# A nanobody against a Rhodobacterales phosphatase

A phenylalanine on the face of a helix is the landmark of this site, which lies on a protein-tyrosine phosphatase family protein from Rhodobacterales. The binder is a nanobody, and both chains are numbered sequentially. All structures and binding effects here are computed, not measured, and may be mistaken.

Target sequence: MQAWGPAIVLSMTTMSELEQFGAGQFGEDLLDAGIAWLHLPVPDFGVPRQLDWSKVRDSVFEHLSAGRRVLVHCKGGCGRSGMIVLRLMIAAGEDPDAALMRLRRARLCAVETLAQLEWARRG

Starting nanobody: QVQLQQSGGGLVQAGGSLRLSCAASGRTSGLINMGWFRQAPGKEREFVGGIIFVNNRTTYADSVRGRFTISRDDAKATVYLQMNSLKPEDTAVYYCATLRLGVPGFELSSLNIWGQGTQVTVSS

Backbone model:
């Protein structure tokens, strides 16, 4: 069963990337449109440095369990967003190798670096 | 390739108790939660309560809080709904539902696996 409702957006785009494209108010614009914003800035090709993963994981799972849609994105590529999605899949108990294969069938370019893969595999 | 099999239910007088079961079979890894919903005749389906597996957090609709309790048996891949102090307005078909993360376009979406439903009837 799928209900129509506002999306929640998880963004790995850095503030400097947003400002470069004139989107410094991206989070405020989403909020004004009734869309929640979870900002997790990560440098391109990087991994999160000071992220309380358990709080992010729990928040995402709580929103999904309430029937909300969650969009995970970053600027242009799918390495950073793929890393986050892969870790969520593993946290849900999916085998890491099977999860990566399933993710890359959906998005061929998911998870671009070994460091991103290692970060995601921690579950 | 996950199936949810519901059991329990039936007829009970007001003030009584029932326990519903929802057993998952097949490929159960990757499921994030178990939710309970109910639909009374002529009404829309409504949330009753749920449990998130990663942290065992439970939530309940206001109409059932304090009377219904969700518990879990990991070894049997089963979630229970213990319904106490039942009232005639609890009469409904009860459904369990769960979610495996789908990842098309990195839009993660809502509950997508449902049990078959079980009737609970509370007589006054």
């Amino acid at each position: 069963m799928q209900a129509w409702g506002p999306a929640i957006v998880l963004s790995m785009t850095t503030m400097s990337e947003l400002e470069q494209f004139g989107a410094g108010q991206f989070g405020e614009d989403l909020l004004d449109a009734g869309i929640a914003w979870l900002h997790l800035p990560v440098p391109d090709f990087g991994v999160p440095r000071q992220l309380d993963w358990s709080k992010v994981r729990d928040s995402v799972f709580e929103h999904l369990s309430a029937g909300r849609r969650v969009l995970v994105h970053c600027k242009g590529g799918c390495g950073r967003s793929g890393m986050i999605v892969l870790r969520l899949m593993i946290a849900a108990g999916e085998d890491p190798d099977a999860a990566l294969m399933r993710l890359r069938r959906a998005r061929l370019c998911a998870v671009e670096t070994l460091a991103q893969l290692e970060w995601a595999r921690r579950g | 390739q996950v199936q949810l099999q519901q059991s329990g239910g039936g007829l009970v007088q007001a003030g009584g108790s029932l326990r519903l079961s929802c057993a998952a079979s097949g490929r159960t890894s990757g499921l994030i939660n178990m939710g309970w919903f109910r639909q009374a005749p002529g009404k829309e389906r409504e949330f009753v309560g749920g449990i998130i597996f990663v942290n065992n957090r439970t939530t309940y609709a206001d109409s059932v809080r304090g009377r219904f309790t969700i518990s879990r048996d990991d070894a049997k891949a089963t979630v229970y709904l213990q319904m106490n102090s039942l009232k005639p307005e609890d009469t409904a078909v009860y459904y369990c539902a769960t979610l495996r993360l789908g990842v098309p376009g990195f839009e993660l979406s809502s509950l997508n696996i449902w049990g078959q439903g079980t009737q609970v009837t509370v007589s006054s």

The nanobody's CDR1 and CDR2 loops meet the helix carrying the target's Phe61, Glu62, Leu64 and Ser65. CDR3 pairs its backbone with the target strand at Val70 and Val72. Each variant is made from, and compared with, the working design, the best so far.

## I52Y and F106Q

The binder's Ile52 rests on the target's Phe61, Glu62 and Ser65. Its Phe106 forms a backbone hydrogen bond with target Val72 and packs against Ser81, Val85, Leu103 and their neighbours. The variant is predicted to bind much worse and is dropped. No reliable pose emerges. Tyrosine may crowd the helix, or glutamine may suit the largely nonpolar patch poorly, but the effects cannot be separated.

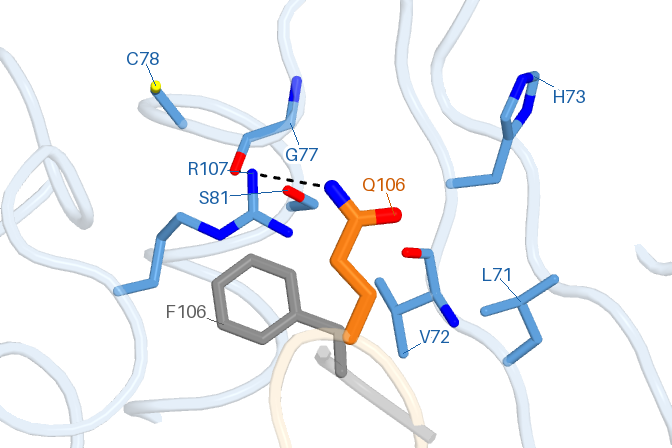
F106Q, with the old side chain gray, the new one orange and target residues, including Val72, Ser81 and Arg107, blue. Each close-up shows one of several predicted models, with close polar atoms joined by dashes; the text goes by what most predictions agree on, which may be fewer bonds.

## F106L

The same phenylalanine, spanning target Val72, Val85, Leu103 and Arg107, now becomes leucine. Predicted affinity increases, and this becomes the working design. Leu106 keeps the backbone bond and packs against target Gly77 and Ser81. A smaller hydrophobic residue may settle more easily here, although the contacts, some of which are lost, do not explain the gain.

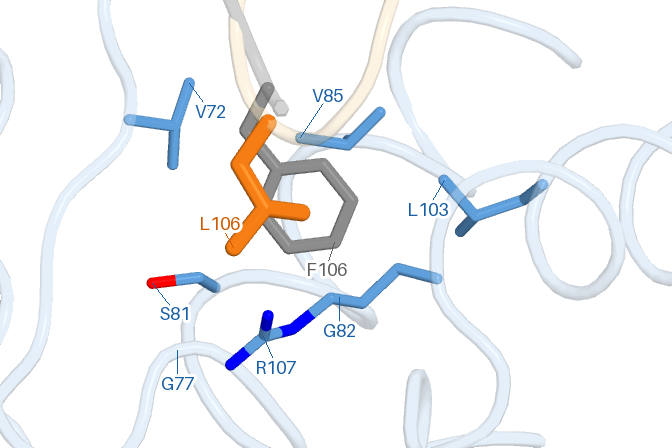
F106L among target Val72, Gly77, Ser81, Val85, Leu103 and Arg107.

## G30S

Gly30 in CDR1 makes a backbone hydrogen bond with the target's Ala92. With serine here, the modelled interface deteriorates sharply, so glycine stays. The variant has no dependable pose, leaving no contacts to explain so large an effect.

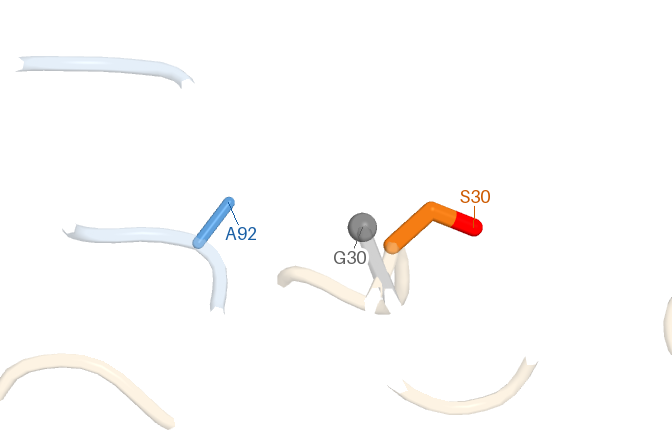
G30S beside target Ala92, laid onto the earlier design's pose.

## R57Y

The binder's Arg57 forms a salt bridge with the target's Glu62. Tyrosine is predicted to be highly damaging and is not kept. The model cannot place this variant with confidence, plausibly because a neutral ring cannot replace the charge pairing.

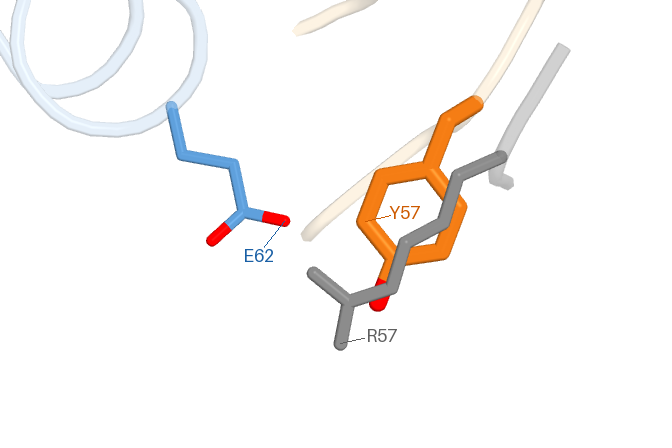
R57Y next to target Glu62.

## L99R

In the working design, Leu99 at the start of CDR3 lies against target Ser65. The arginine variant is predicted to bind better and is carried forward. Arg99 hydrogen-bonds to the backbone of Ser65 and packs on both Ser65 and Gly67. Helix ends like this one expose carbonyl oxygens, which probably favor a long, positively charged donor over leucine.

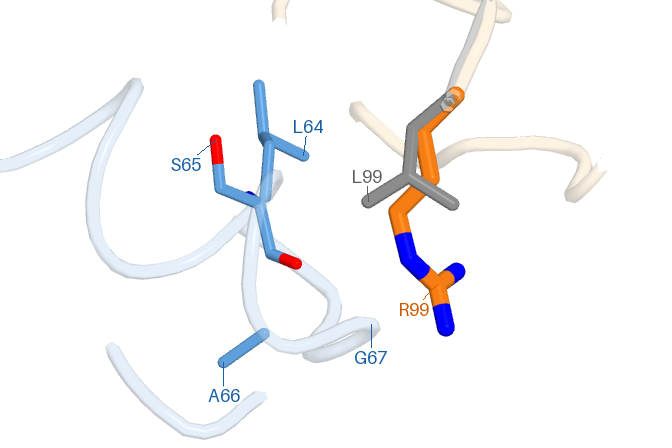
L99R beside target Leu64, Ser65, Ala66 and Gly67.

## R100Q and E107L

The binder's Arg100 has no lasting contact with the target, while its Glu107 packs against target Arg69 and forms a salt bridge with it. The modelled interface improves, and both mutations join the working design. Gln100 likewise makes no steady contact, and Leu107 lies on target Arg69 and Leu71. Nonpolar packing along the strand may outweigh the lost salt bridge, but neither mutation is tested alone.

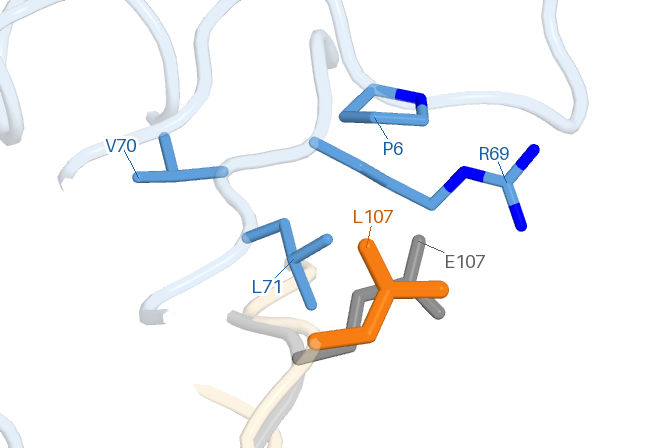
E107L near target Pro6, Arg69, Val70 and Leu71.

## S29F and L101K

The binder's Ser29 touches target Glu94, and its Leu101 packs on target Met89. Predicted affinity decreases steeply, and the pair is discarded. Without a trustworthy pose, the cause is open: lysine brings charge to a hydrophobic contact, while phenylalanine adds bulk beside an acidic residue.

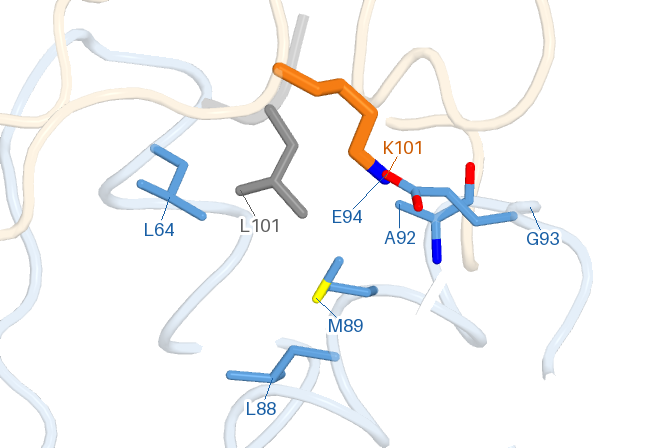
L101K laid onto the earlier design's pose, near target Leu88, Met89 and Ala92.

## G105D

Gly105 in CDR3 only grazes the target's Val85 and Ala106. Aspartate is predicted to be tolerated, with no clear gain, so the working design stands. Asp105 forms a salt bridge with target Arg107, whose benefit may be offset by the cost of stripping water from the charges.

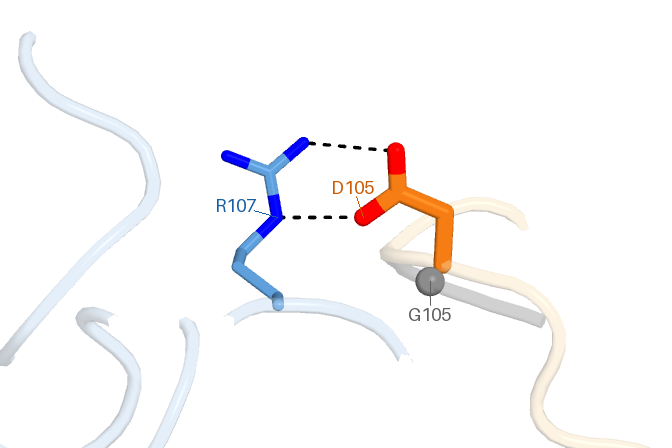
G105D beside target Arg107.

## G30S and N33S

The binder's Gly30 bonds to the backbone of target Ala92, and its Asn33 rests on target Ser65. Predicted affinity is essentially unchanged, and neither mutation is adopted. Ser30 merely brushes Ala92 and Glu94, while Ser33 hydrogen-bonds to Ser65. One bond may compensate for the other, though the contacts do not show why G30S fares so differently alone.

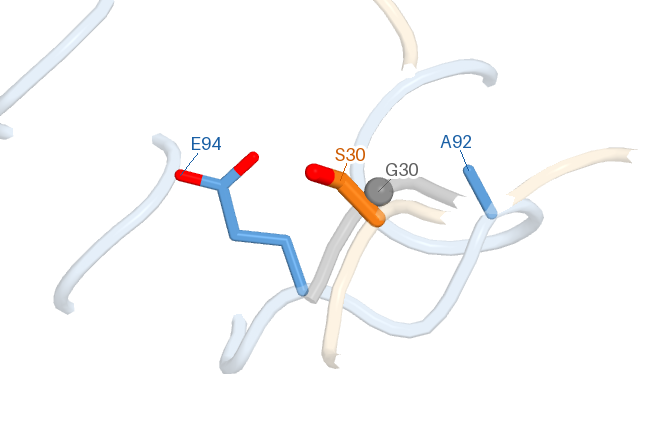
G30S near target Ala92 and Glu94.

## L108F

The binder's Leu108 pairs its backbone with target Val70 and packs against Val70, Val72 and Val85. With phenylalanine, the nanobody is predicted to bind far worse, so leucine remains. No convincing pose is found. The rigid ring is probably too large for the space among these valines.

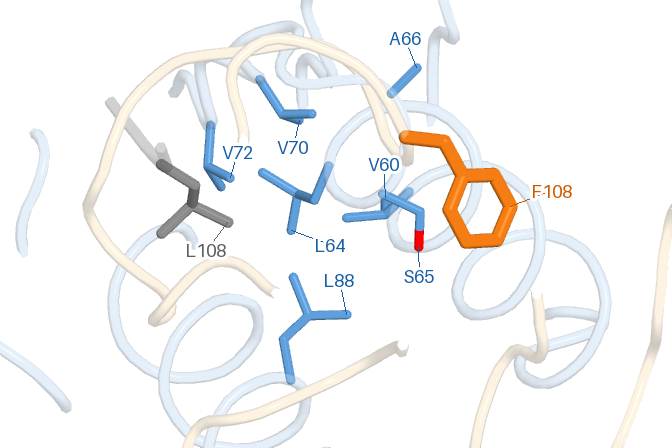
L108F laid onto the earlier design's pose, among target Leu64, Val70, Val72 and Leu88.

## G30S and L111E

Here the change at Gly30, the partner of target Ala92, accompanies one at the binder's Leu111, which has no stable target contact. The pair is predicted to be neutral and is not retained. Ser30 keeps the backbone bond and adds a hydrogen bond to target Glu94, but the binder's Ser29 loses its contact there, perhaps an even exchange. Glu111 stays clear of the target.

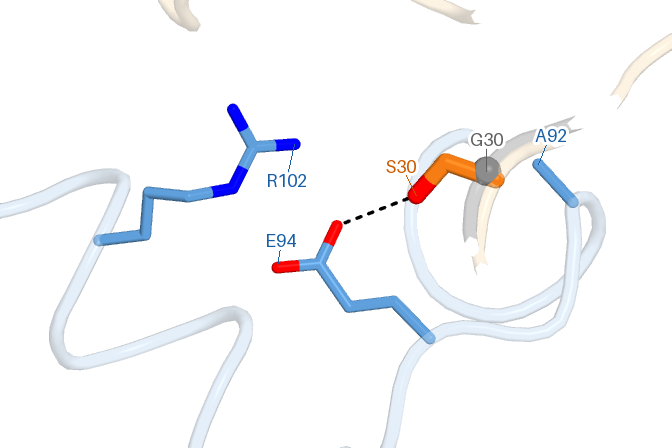
G30S with target Ala92, Glu94 and Arg102.

## G30S and S109H

Gly30, bonded to target Ala92, is now replaced along with the binder's Ser109, which lies on target Arg69. The modelled interface is about as good as before, and the working design is unchanged. Ser30 again bonds to Ala92 and Glu94, and His109 simply takes over the Arg69 contact. Serine can evidently fit at position 30, so its poor prediction alone deserves caution.

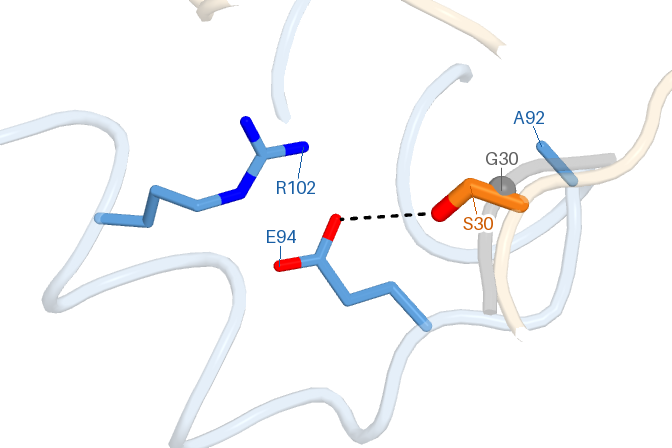
G30S alongside target Ala92, Glu94 and Arg102.

## N33H

The binder's Asn33 packs against target Ser65. Histidine leaves predicted affinity about level and is not taken forward. His33 makes the same contact, although neighbouring Ile32 loses its own with Ser65. Position 33 seems to accept several polar side chains.

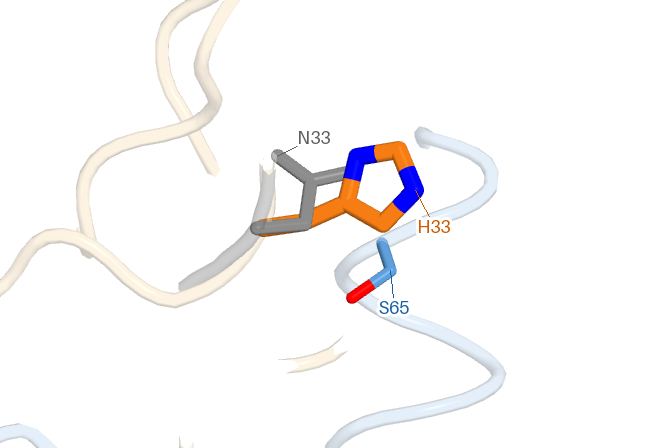
N33H against target Ser65.

## L108D

The binder's Leu108, seated among target Val70, Val72 and Val85, now becomes aspartate. This is predicted to be severely damaging and is rejected. Asp108 scarcely reaches target Leu64 and Arg69. The backbone bond with Val70 passes to the binder's Leu107, and Leu106 loses its bond with Val72. The strand pairing appears to slip, probably because burying a carboxylate among valines is costly.

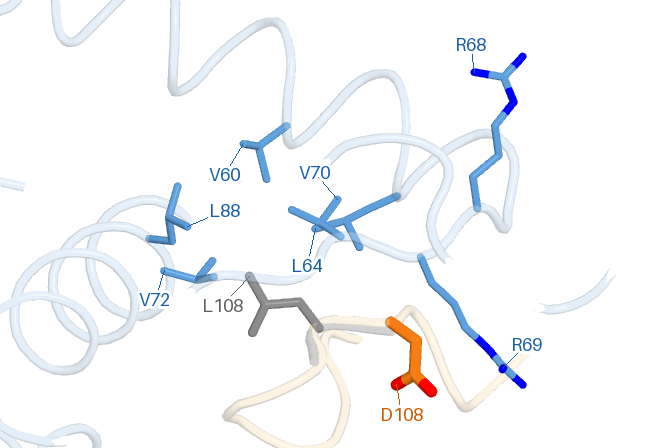
L108D near target Leu64, Arg69, Val70 and Val72.

## I32Y

Ile32 in CDR1 packs on the target's Phe61, Leu64 and Ser65. The modelled interface deteriorates greatly with tyrosine, and isoleucine is kept. Tyr32 retains all three contacts and even hydrogen-bonds to the backbone of Leu64. However, the binder's Val54 leaves Phe61 and its Arg99 leaves Gly67, suggesting that the larger ring displaces neighbouring loops.

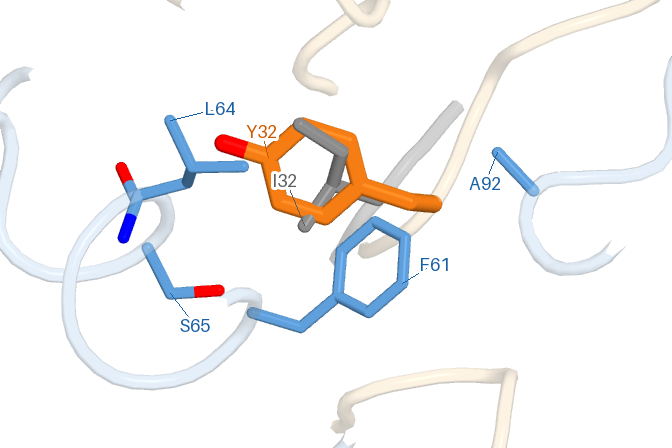
I32Y against target Phe61, Leu64, Ser65 and Ala92.

## F106L, L99R, R100Q and E107L together

The best design overall carries these four CDR3 mutations. It has a confidently modelled interface and is predicted to bind far better than the starting nanobody.

Final nanobody: QVQLQQSGGGLVQAGGSLRLSCAASGRTSGLINMGWFRQAPGKEREFVGGIIFVNNRTTYADSVRGRFTISRDDAKATVYLQMNSLKPEDTAVYYCATRQLGVPGLLLSSLNIWGQGTQVTVSS

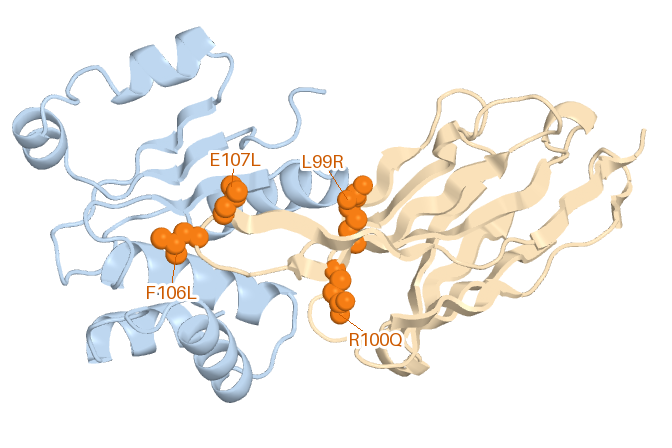
The final complex, with the target pale blue, the binder pale orange and the side chains changed from the start as orange spheres.

## What this target wants

Along the target strand, the predictions favor backbone pairing from binder positions 106 and 108 to Val72 and Val70, with medium-sized aliphatic side chains. Leucine is preferred to phenylalanine at both, and aspartate at 108 is strongly disfavored. Leucine at 107 covers target Arg69 and Leu71, though its support comes only in combination with Gln100.

On the helix, the predictions favor a compact hydrophobe at binder position 32 against target Phe61 and Leu64, arginine at 57 opposite Glu62, and arginine at 99 reaching the Ser65 backbone. Tyrosine at 32 or 57 is best avoided. The binder's Ile52 and Leu101 are prudent to keep, although each is changed only as part of a pair.

Binder positions 33, 105, 109 and 111 look more permissive, and serine at 30 offers no predicted advantage. An added hydrogen bond or salt bridge does not by itself raise predicted affinity here, and it appears to matter less than fitting the helix and keeping the strand in register.